The target is a response regulator from Stappiaceae, or possibly one domain of it.

Target sequence: MIKTIVMVEDDEDDCRIFHNLLVPHGDMIFNVYTCPMLRSCFGIIFEKRPDLVILDLNLPDSRGADTLHRLKNKFPRQKVLVVTGNLDSNLAETLLQIGAVDALEKSTVTQGEFRTAIAQALEEKPSHWQADSRTGVA

Starting nanobody, numbered sequentially along the chain: QVQLVESGGGLVRTGGSLRLSCAASGSDLSSSSFKWYRQAPGLQREWIATIVNSEYISYASSVEGRFTGSRENEETVYLYLNNLEPEDTAVYYCEVTLVRERESYWGQGTQVTVSS

The predicted pose of the binder on its target:
């Protein structure tokens, strides 16, 4: 199964570390694109329509939760997994409120946790707003 | 269990304005995110706004600049609809997501009708 991922990360060592975790695990094959800045990733996201964006919040042109907010403003349906440093529980909660599928701390995340988060983010779920099964007829 | 009640819909002329309200009750809403959707007859439900707090509000491009969201408190959000056009005619729905519980709840909607 081929999945397209855009990784937004300016640190080349971190890029390599997380890219290497995306190379063969399970039955998924990843087609990965990288960009070092938030503004430069918008064109790639528009063109490639990735299944998932892996986002560092601290980029040369953006910092903090505003990085996610700016991306979700441009691409409100885009699935985003945040992987960033200095993630505390308050920031993680804010990111989920803005619309991240999950948030992971770079310094403590294990290979298994990262791969599990990727697999869960790529899993298709019933769309609550699309299905609206609660109302049925109305 | 959370209950949502949308209100403020009605009939308005092209160019007019309305304020929609969404009031939630029945649970702790301190870690929640509100969304507005609309659904015109025969069409799929369209996301139009996400309201977290005064700092993090986002809009669909179709309504940006005309619609303004706000959150009065943990239980209440508003959607100000300005410069309305006939294509804005729809039932407007509010959704709240409890992010810790990963649960979402929906209201029954409020009708907005924009006449030419």
């Amino acid at each position: 199964m081929i999945k397209t991922i855009v990784m937004v990360e300016d640190d080349e060592d971190d890029c390599r570390i997380f890219h290497n975790l995306l190379v063969p695990h399970g039955d998924m094959i990843f087609n990965v694109y990288t960009c070092p800045m938030l503004r430069s990733c918008f064109g790639i996201i528009f063109e490639k329509r990735p299944d998932l964006v892996i986002l560092d919040l601290n980029l040369p042109d953006s910092r903090g939760a505003d990085t996610l907010h700016r991306l979700k403003n441009k691409f409100p349906r885009q699935k985003v997994l945040v992987v960033t440093g200095n993630l505390d529980s308050n920031l993680a909660e804010t990111l989920l409120q803005i619309g991240a599928v999950d948030a992971l701390e770079k310094s403590t995340v294990t290979q298994g946790e990262f791969r599990t988060a990727i697999a869960q983010a790529l899993e298709e779920k019933p769309s609550h707003w699309q299905a609206d099964s609660r109302t049925g007829v109305a | 269990q959370v209950q949502l009640v949308e209100s403020g819909g009605g009939l308005v002329r092209t160019g007019g304005s309305l304020r929609l309200s969404c009031a939630a009750s029945g649970s702790d809403l301190s870690s929640s995110s509100f969304k507005w959707y609309r659904q015109a007859p025969g069409l799929q439900r369209e996301w139009i706004a996400t309201i977290v707090n005064s700092e993090y509000i986002s809009y669909a491009s179709s309504v940006e600049g005309r619609f303004t969201g706000s959150r009065e408190n943990e239980e209440t959000v508003y959607l100000y609809l300005n410069n309305l056009e006939p294509e804005d005619t729809a039932v407007y729905y509010c959704e709240v997501t409890l992010v810790r519980e990963r649960e979402s709840y929906w209201g029954q909607g409020t009708q907005v009708t924009v006449s030419s």

All structures and binding outcomes here are model predictions, and experiments might show something different.

Q: What does Ser32→Arg/Val52→Met/Val99→Trp do to the starting nanobody?

A: It underperforms badly in silico, and the model cannot place it reliably. Originally, the backbone of Ser32 in CDR1 hydrogen-bonds to the target's Gln97, Val52 in CDR2 rests against Gln97 and Ile98, and Val99 in CDR3 meets Leu96 and Gln97. Larger side chains may crowd this helix. The starting sequence remains the current lead.

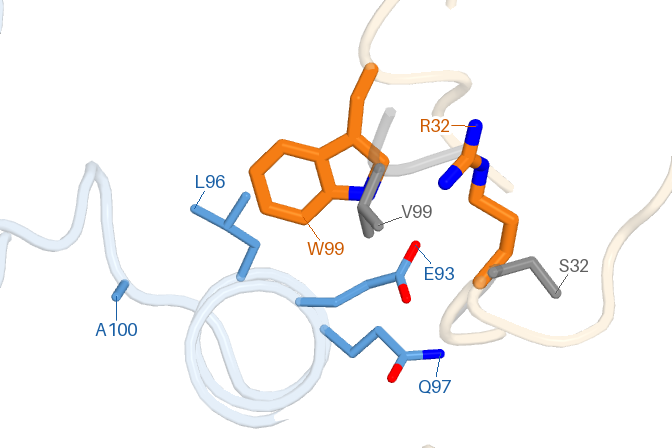
Val99→Trp and Ser32→Arg overlaid on the earlier pose near Glu93, Leu96 and Gln97, with old side chains gray, new ones orange and target residues blue. The close-ups each come from a single predicted structure, whose polar contacts are dashed; a bond that most other predictions lack is treated as absent in the text.

Q: How does Ser33→Asn/Val99→Ile fare?

A: By the model it is less likely to bind, and it is dropped. Ile99 retains the valine's contacts. Asn33 in CDR1 still hydrogen-bonds to the backbone of the target's Gln97 but loses the serine's close fit against it. The binder shifts, and its framework Trp106 leaves the target's Trp129, suggesting that even modest growth here disturbs the fit.

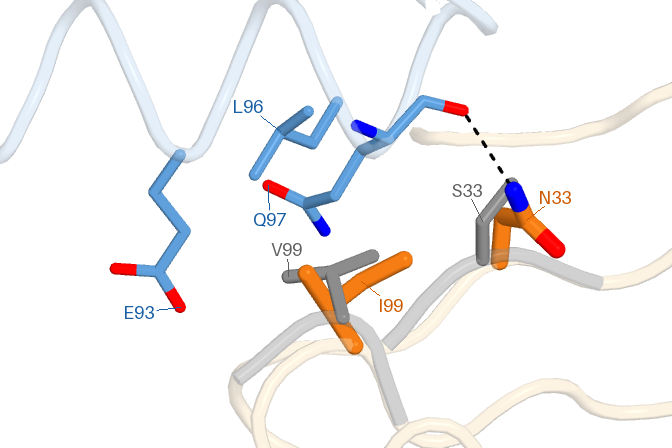
Val99→Ile and Ser33→Asn beside the target's Glu93, Leu96 and Gln97.

Q: What about Tyr56→Val/Tyr59→Leu in CDR2?

A: This design is far less likely to bind, by the model, and has no dependable placement, so the current lead stays. Tyr59 only grazes the target's Asn73, but Tyr56 spreads across Ala65, His69, Thr94 and Ile98. Valine probably cannot cover that surface, although the paired changes prevent firm blame.

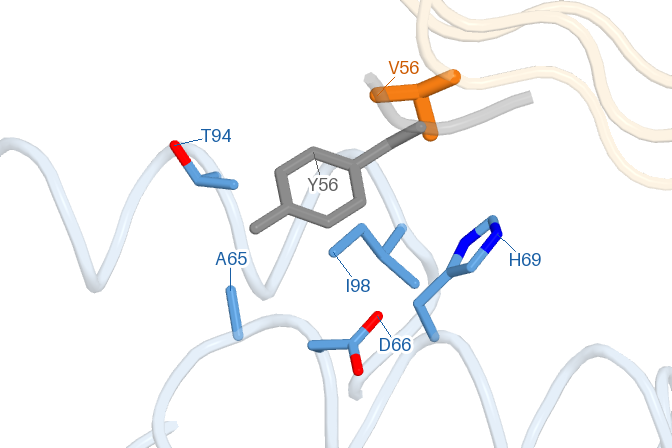
Tyr56→Val among the target's Ala65, Asp66, His69, Thr94 and Ile98.

Q: What follows from Ser31→Phe/Tyr59→Pro/Arg102→Lys?

A: It underperforms heavily in silico and is discarded, with its position on the target unresolved. Ser31 in CDR1 had hydrogen-bonded to the target's Glu93, which a phenyl ring cannot do. Tyr59 and CDR3's Arg102 had made only glancing contact, but proline could also distort the backbone.

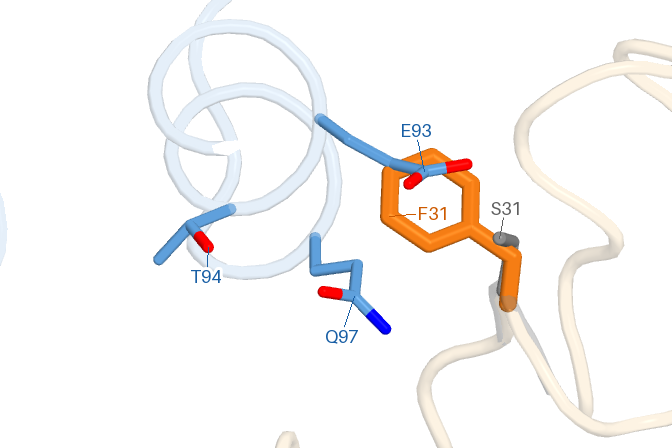
Ser31→Phe overlaid on the earlier pose near the target's Glu93, Thr94 and Gln97.

Q: What happens with Glu55→Arg/Ser104→Trp?

A: It outperforms in silico and becomes the current lead. In CDR2, a glutamate that skimmed the target's His69 gives way to an arginine that forms a salt bridge with Asp66. In CDR3, Ser104 had no lasting contact, whereas Trp104 lies along the target's His128, Arg134, Thr135 and Gly136, with backbone hydrogen bonds to the latter two. The binder's Tyr56 also gains a hydrogen bond to Asp66, and its Glu95 to His128. Complementary charge and a broad ring may both help.

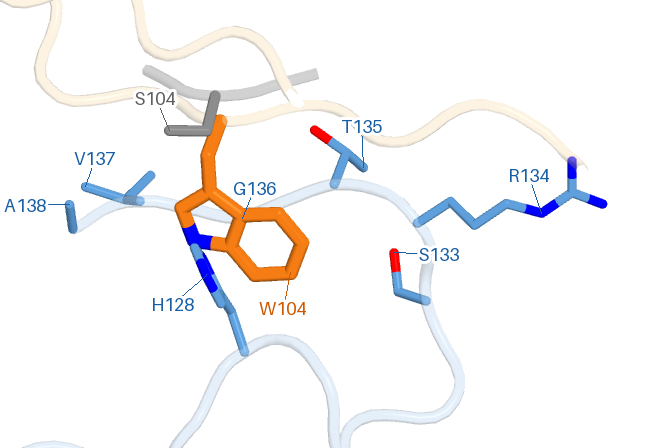
Ser104→Trp beside the target's His128 and the stretch from Ser133 to Ala138.

Q: How does Ser58→Ile/Tyr105→Trp compare?

A: It performs about equally in silico, and neither change is kept. Ser58 in CDR2 only brushes the target's His69 and Asn73, while isoleucine settles against His69, Lys72 and Pro76. Trp105 in CDR3 meets Thr135 just as the tyrosine did. The contacts do not explain why the added surface brings no gain.

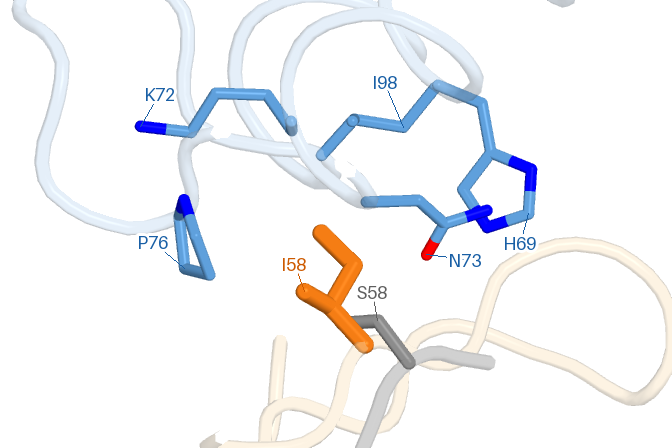
Ser58→Ile near the target's His69, Lys72, Asn73 and Pro76.

Q: What is the effect of Ser54→Ala/Arg55→Glu/Trp104→Ser?

A: The model finds it less likely to bind, so Arg55 and Trp104 stay. Position 54 in CDR2 makes no lasting contact either way. The two reversions remove the salt bridge to the target's Asp66 and the tryptophan's contacts around His128 and Arg134, and the binder moves. This supports the value of the pair without separating their contributions.

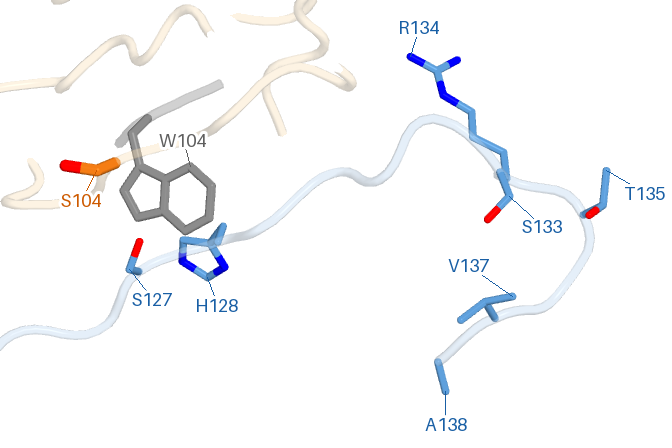
Trp104→Ser near the target's His128, Arg134 and Thr135.

Q: Where does Arg102→Tyr/Trp104→Phe/Tyr105→Ser, all in CDR3, take the design?

A: It underperforms by a wide margin in silico and is set aside. Tyr102 trades a backbone hydrogen bond with the target's Ala138 for contact with Arg77, Phe104 moves over to Pro76 and Arg77, and Ser105 lets go of Thr135. In the altered pose, CDR1 loses hydrogen bonds to Gln97. An aromatic at 104 seems insufficient to hold the arrangement through these changes.

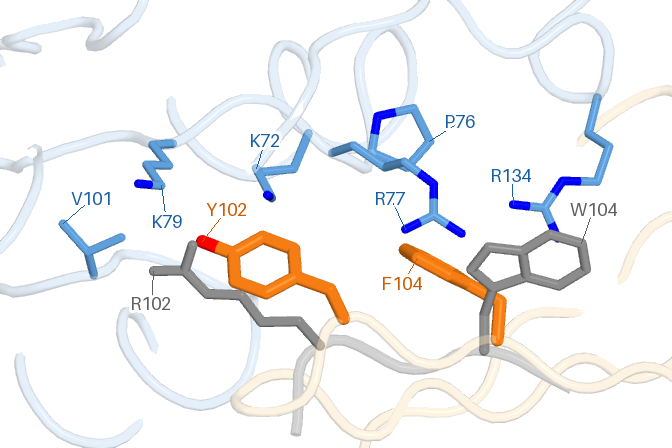
Trp104→Phe and Arg102→Tyr near the target's Pro76 and Arg77, with the old binder overlaid on the new pose.

Q: And Val52→Ile/Trp104→Thr?

A: It is much less likely to bind, by the model, and the current lead holds. Ile52 reaches the target's Ile98 as well as Gln97, but Thr104 keeps none of the tryptophan's contacts. The binder shifts, and its Glu95, Arg102 and Trp106 lose hydrogen bonds to His128, Ala138 and Arg134, respectively. The large ring may brace these neighboring interactions.

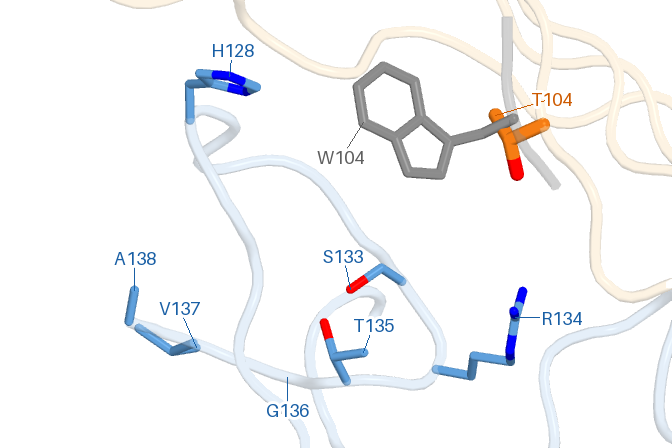
Trp104→Thr facing the target's His128 and Arg134 through Ala138.

Q: What comes of Leu29→Phe/Ser32→Ala/Ser58→Ile?

A: By the model it is more likely to bind, and it becomes the current lead. In CDR1, position 29 stays clear of the target, Ala32 preserves the backbone hydrogen bond to the target's Gln97, and the backbones of Ser30 and Ser31 now bond to Gln97 too. Ile58 again replaces a light touch with packing against His69, Lys72 and Pro76. Since Ile58 brought no gain alongside Trp105, a better-seated CDR1 may contribute, but no change is isolated.

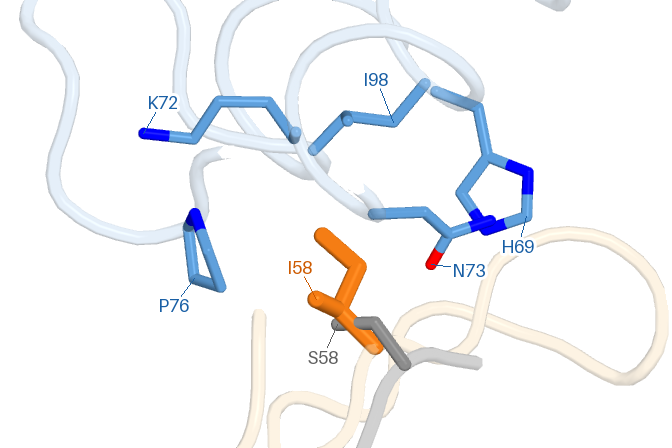
Ser58→Ile with the target's His69, Lys72, Pro76 and Ile98.

Q: How does Arg100→Lys/Trp104→Ile turn out?

A: It underperforms in silico and is not retained. Lys100 in CDR3 preserves the salt bridge to the target's Glu93. Trp104 in the current lead lies against His128, Arg134 and Val137, whereas isoleucine merely skims that loop, and the binder's Glu95 and Ser30 lose hydrogen bonds. Hydrophobicity alone seems a poor substitute for a wide, flat ring.

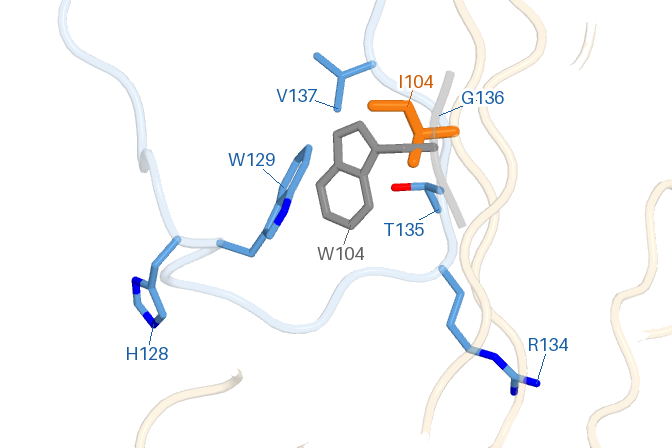
Trp104→Ile near the target's His128, Arg134 and Val137.

Q: What does the model make of Ser30→Gly/Ile57→Lys?

A: It is about as likely to bind, by the model, so the current lead is unchanged. Position 30 in CDR1 still hydrogen-bonds to the target's Gln97, and position 57 in CDR2 to His69, although the binder's Val52 slips off Ile98. Both bonds use the binder's backbone, which probably explains why such different side chains are tolerated.

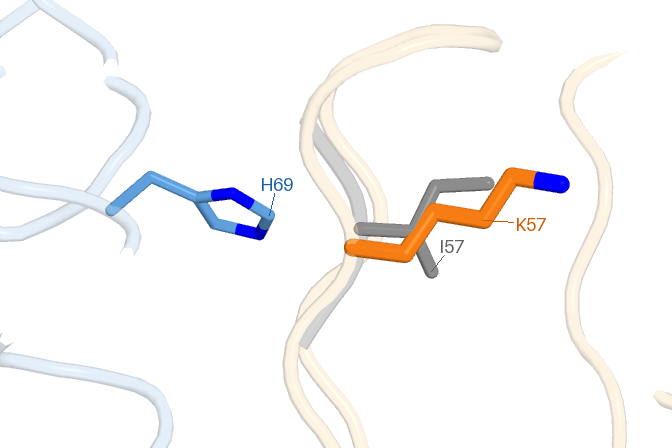
Ile57→Lys beside the target's His69.

Q: What about Ser31→Thr/Arg55→Trp/Arg100→His?

A: It underperforms severely in silico, yields no trustworthy complex and is dropped. Arg55 and Arg100 had paired with the target's Asp66 and Glu93. Tryptophan is uncharged and histidine mostly so, making lost salt bridges a plausible cause. Thr31 also adds a branch where serine sat close to Glu93.

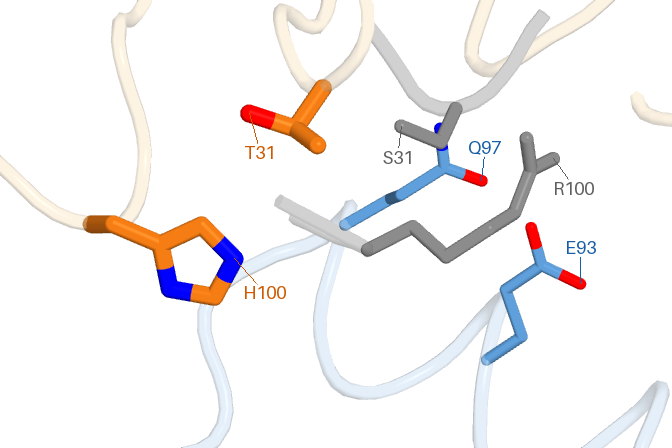
Ser31→Thr and Arg100→His near the target's Glu93 and Gln97.

Q: How does Val52→Ala/Tyr56→Phe/Trp104→Ser do?

A: The model rates it far less likely to bind, leaving the current lead in place. Ala52 still meets the target's Gln97 and Ile98. Phe56 covers the tyrosine's patch but lacks the hydroxyl to bond with Asp66, and Ser104 retains only His128. The pose moves and CDR1 loses hydrogen bonds, so the damage may be spread across the interface.

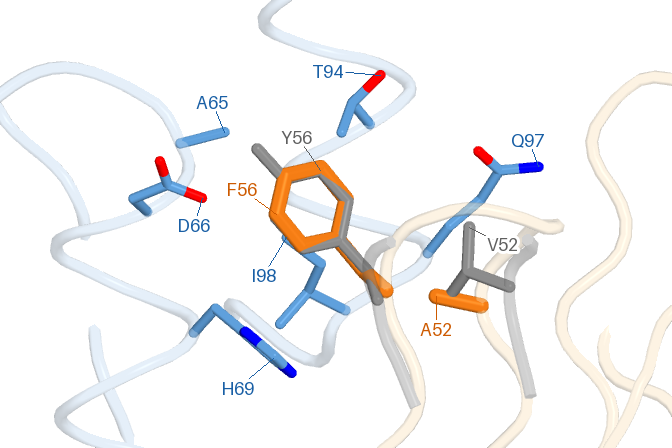
Tyr56→Phe and Val52→Ala near the target's Asp66, His69, Gln97 and Ile98.

Q: What happens with Val52→Ala/Ile58→Ser/Trp104→Ser?

A: This design also underperforms greatly in silico and is discarded. Ala52 keeps its contacts and adds a backbone hydrogen bond to the target's Gln97. However, Ser58 gives up Lys72 and Pro76, and Ser104 hardly reaches His128. The shifted binder forms new polar contacts, including a salt bridge from its Arg102 to the target's Asp102, but these apparently cannot replace the lost packing.

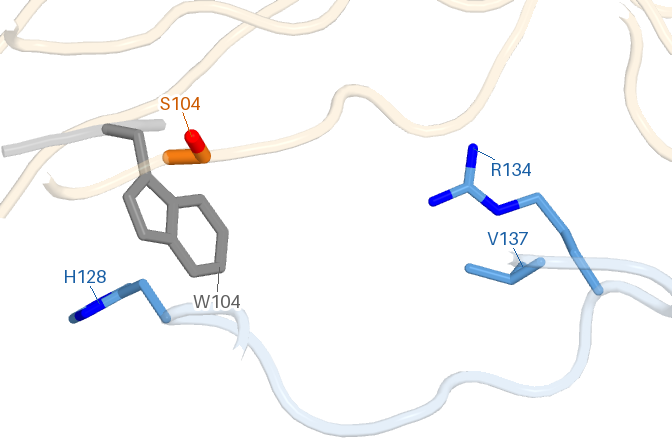
Trp104→Ser opposite the target's His128, Arg134 and Val137.

Q: What results from Thr50→Ile/Tyr56→Phe/Val99→Leu?

A: It is far less likely to bind, by the model, which finds no convincing placement, and it goes no further. Thr50 in CDR2 had only grazed the target's Gln97, while Val99 fitted against Leu96 and Gln97. Extra bulk at both may crowd the helix, and Phe56 again cannot hydrogen-bond to Asp66.

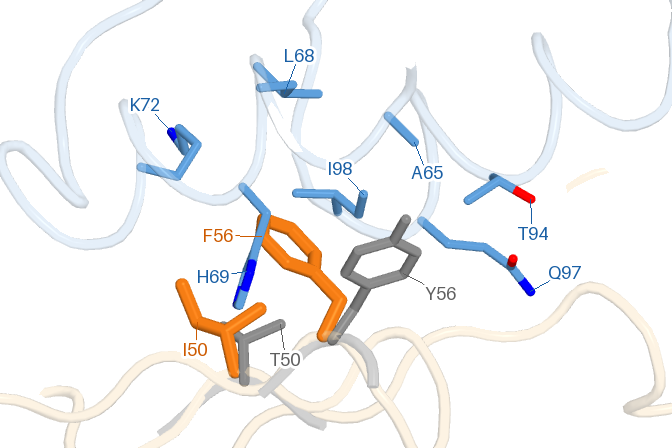
Tyr56→Phe and Thr50→Ile overlaid on the earlier pose near the target's His69, Thr94, Gln97 and Ile98.

Q: How does Thr50→Leu/Val52→Ile fare in CDR2?

A: It underperforms sharply in silico, so the current lead stands. Leu50 gains contact with the target's Ile98, Ile52 keeps the valine's partners, and the binder's Ser30 loses its hydrogen bond to Gln97. Crowding is possible, but these small differences do not explain so large a drop.

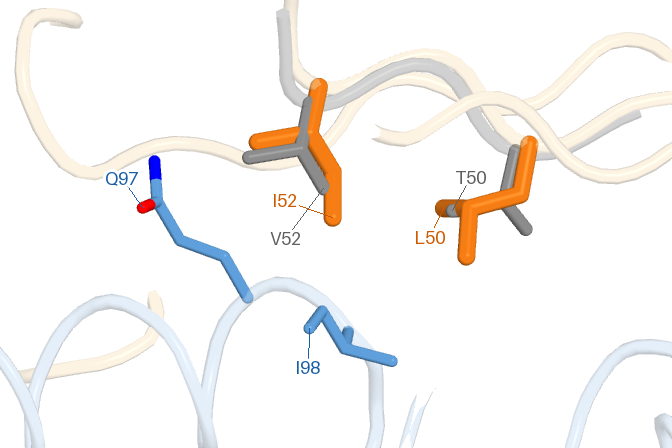
Val52→Ile and Thr50→Leu against the target's Gln97 and Ile98.

Q: What does Ser31→Tyr/Ala32→Ile/Ser33→Asn do in CDR1?

A: It makes the design much less likely to bind, by the model, and is not kept. Asn33 preserves the serine's contacts and Tyr31 still meets the target's Glu93, but positions 30, 31 and 32 all lose their backbone hydrogen bonds to Gln97. The binder's Val99 also leaves Leu96. Bulkier residues probably keep the loop from lying close to the helix.

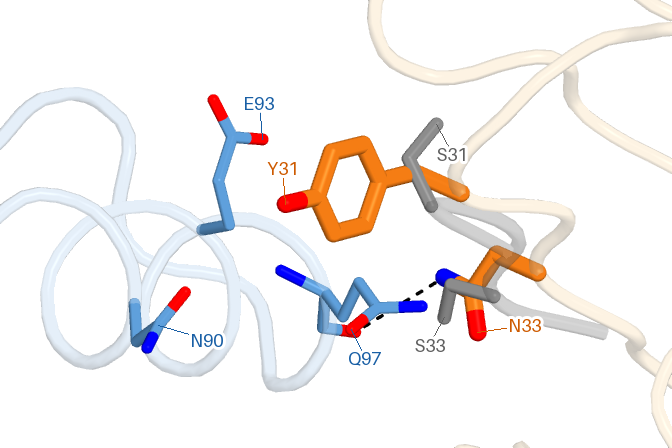
Ser31→Tyr and Ser33→Asn near the target's Asn90, Glu93 and Gln97.

The best design overall carries Leu29→Phe/Ser32→Ala/Glu55→Arg/Ser58→Ile/Ser104→Trp. It far outperforms the starting nanobody in silico, and the model is confident of its interface.

Final sequence: QVQLVESGGGLVRTGGSLRLSCAASGSDFSSASFKWYRQAPGLQREWIATIVNSRYIIYASSVEGRFTGSRENEETVYLYLNNLEPEDTAVYYCEVTLVREREWYWGQGTQVTVSS

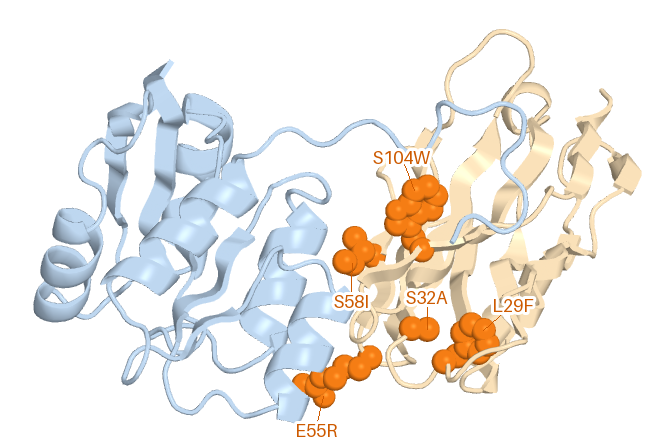
The whole final complex, with the target pale blue, the binder pale orange and side chains that differ from the start as orange spheres.

For this target, the predictions favor small residues at binder positions 31 to 33, letting the CDR1 backbone gather around the target's Gln97, with compact valines at 52 and 99 against the same helix. They favor positive charges at 55 and 100, opposite the target's Asp66 and Glu93. Tyr56 supplies a ring between the helices and a hydroxyl for Asp66, while hydrophobic Ile58 covers His69, Lys72 and Pro76. Trp104 gives a broad surface against the target's His128, Arg134 and Val137, supported by the binder's Glu95 at His128 and its framework Tyr37, Arg45 and Trp106 at Trp129. Positions 30 and 57 bond through their backbones and appear more forgiving.

The predictions disfavor designs that add bulk around the target's Gln97 and Ile98, remove the charge at 55, replace Tyr56 or shrink Trp104. Because every design combines changes, these preferences are inferred from recurring patterns.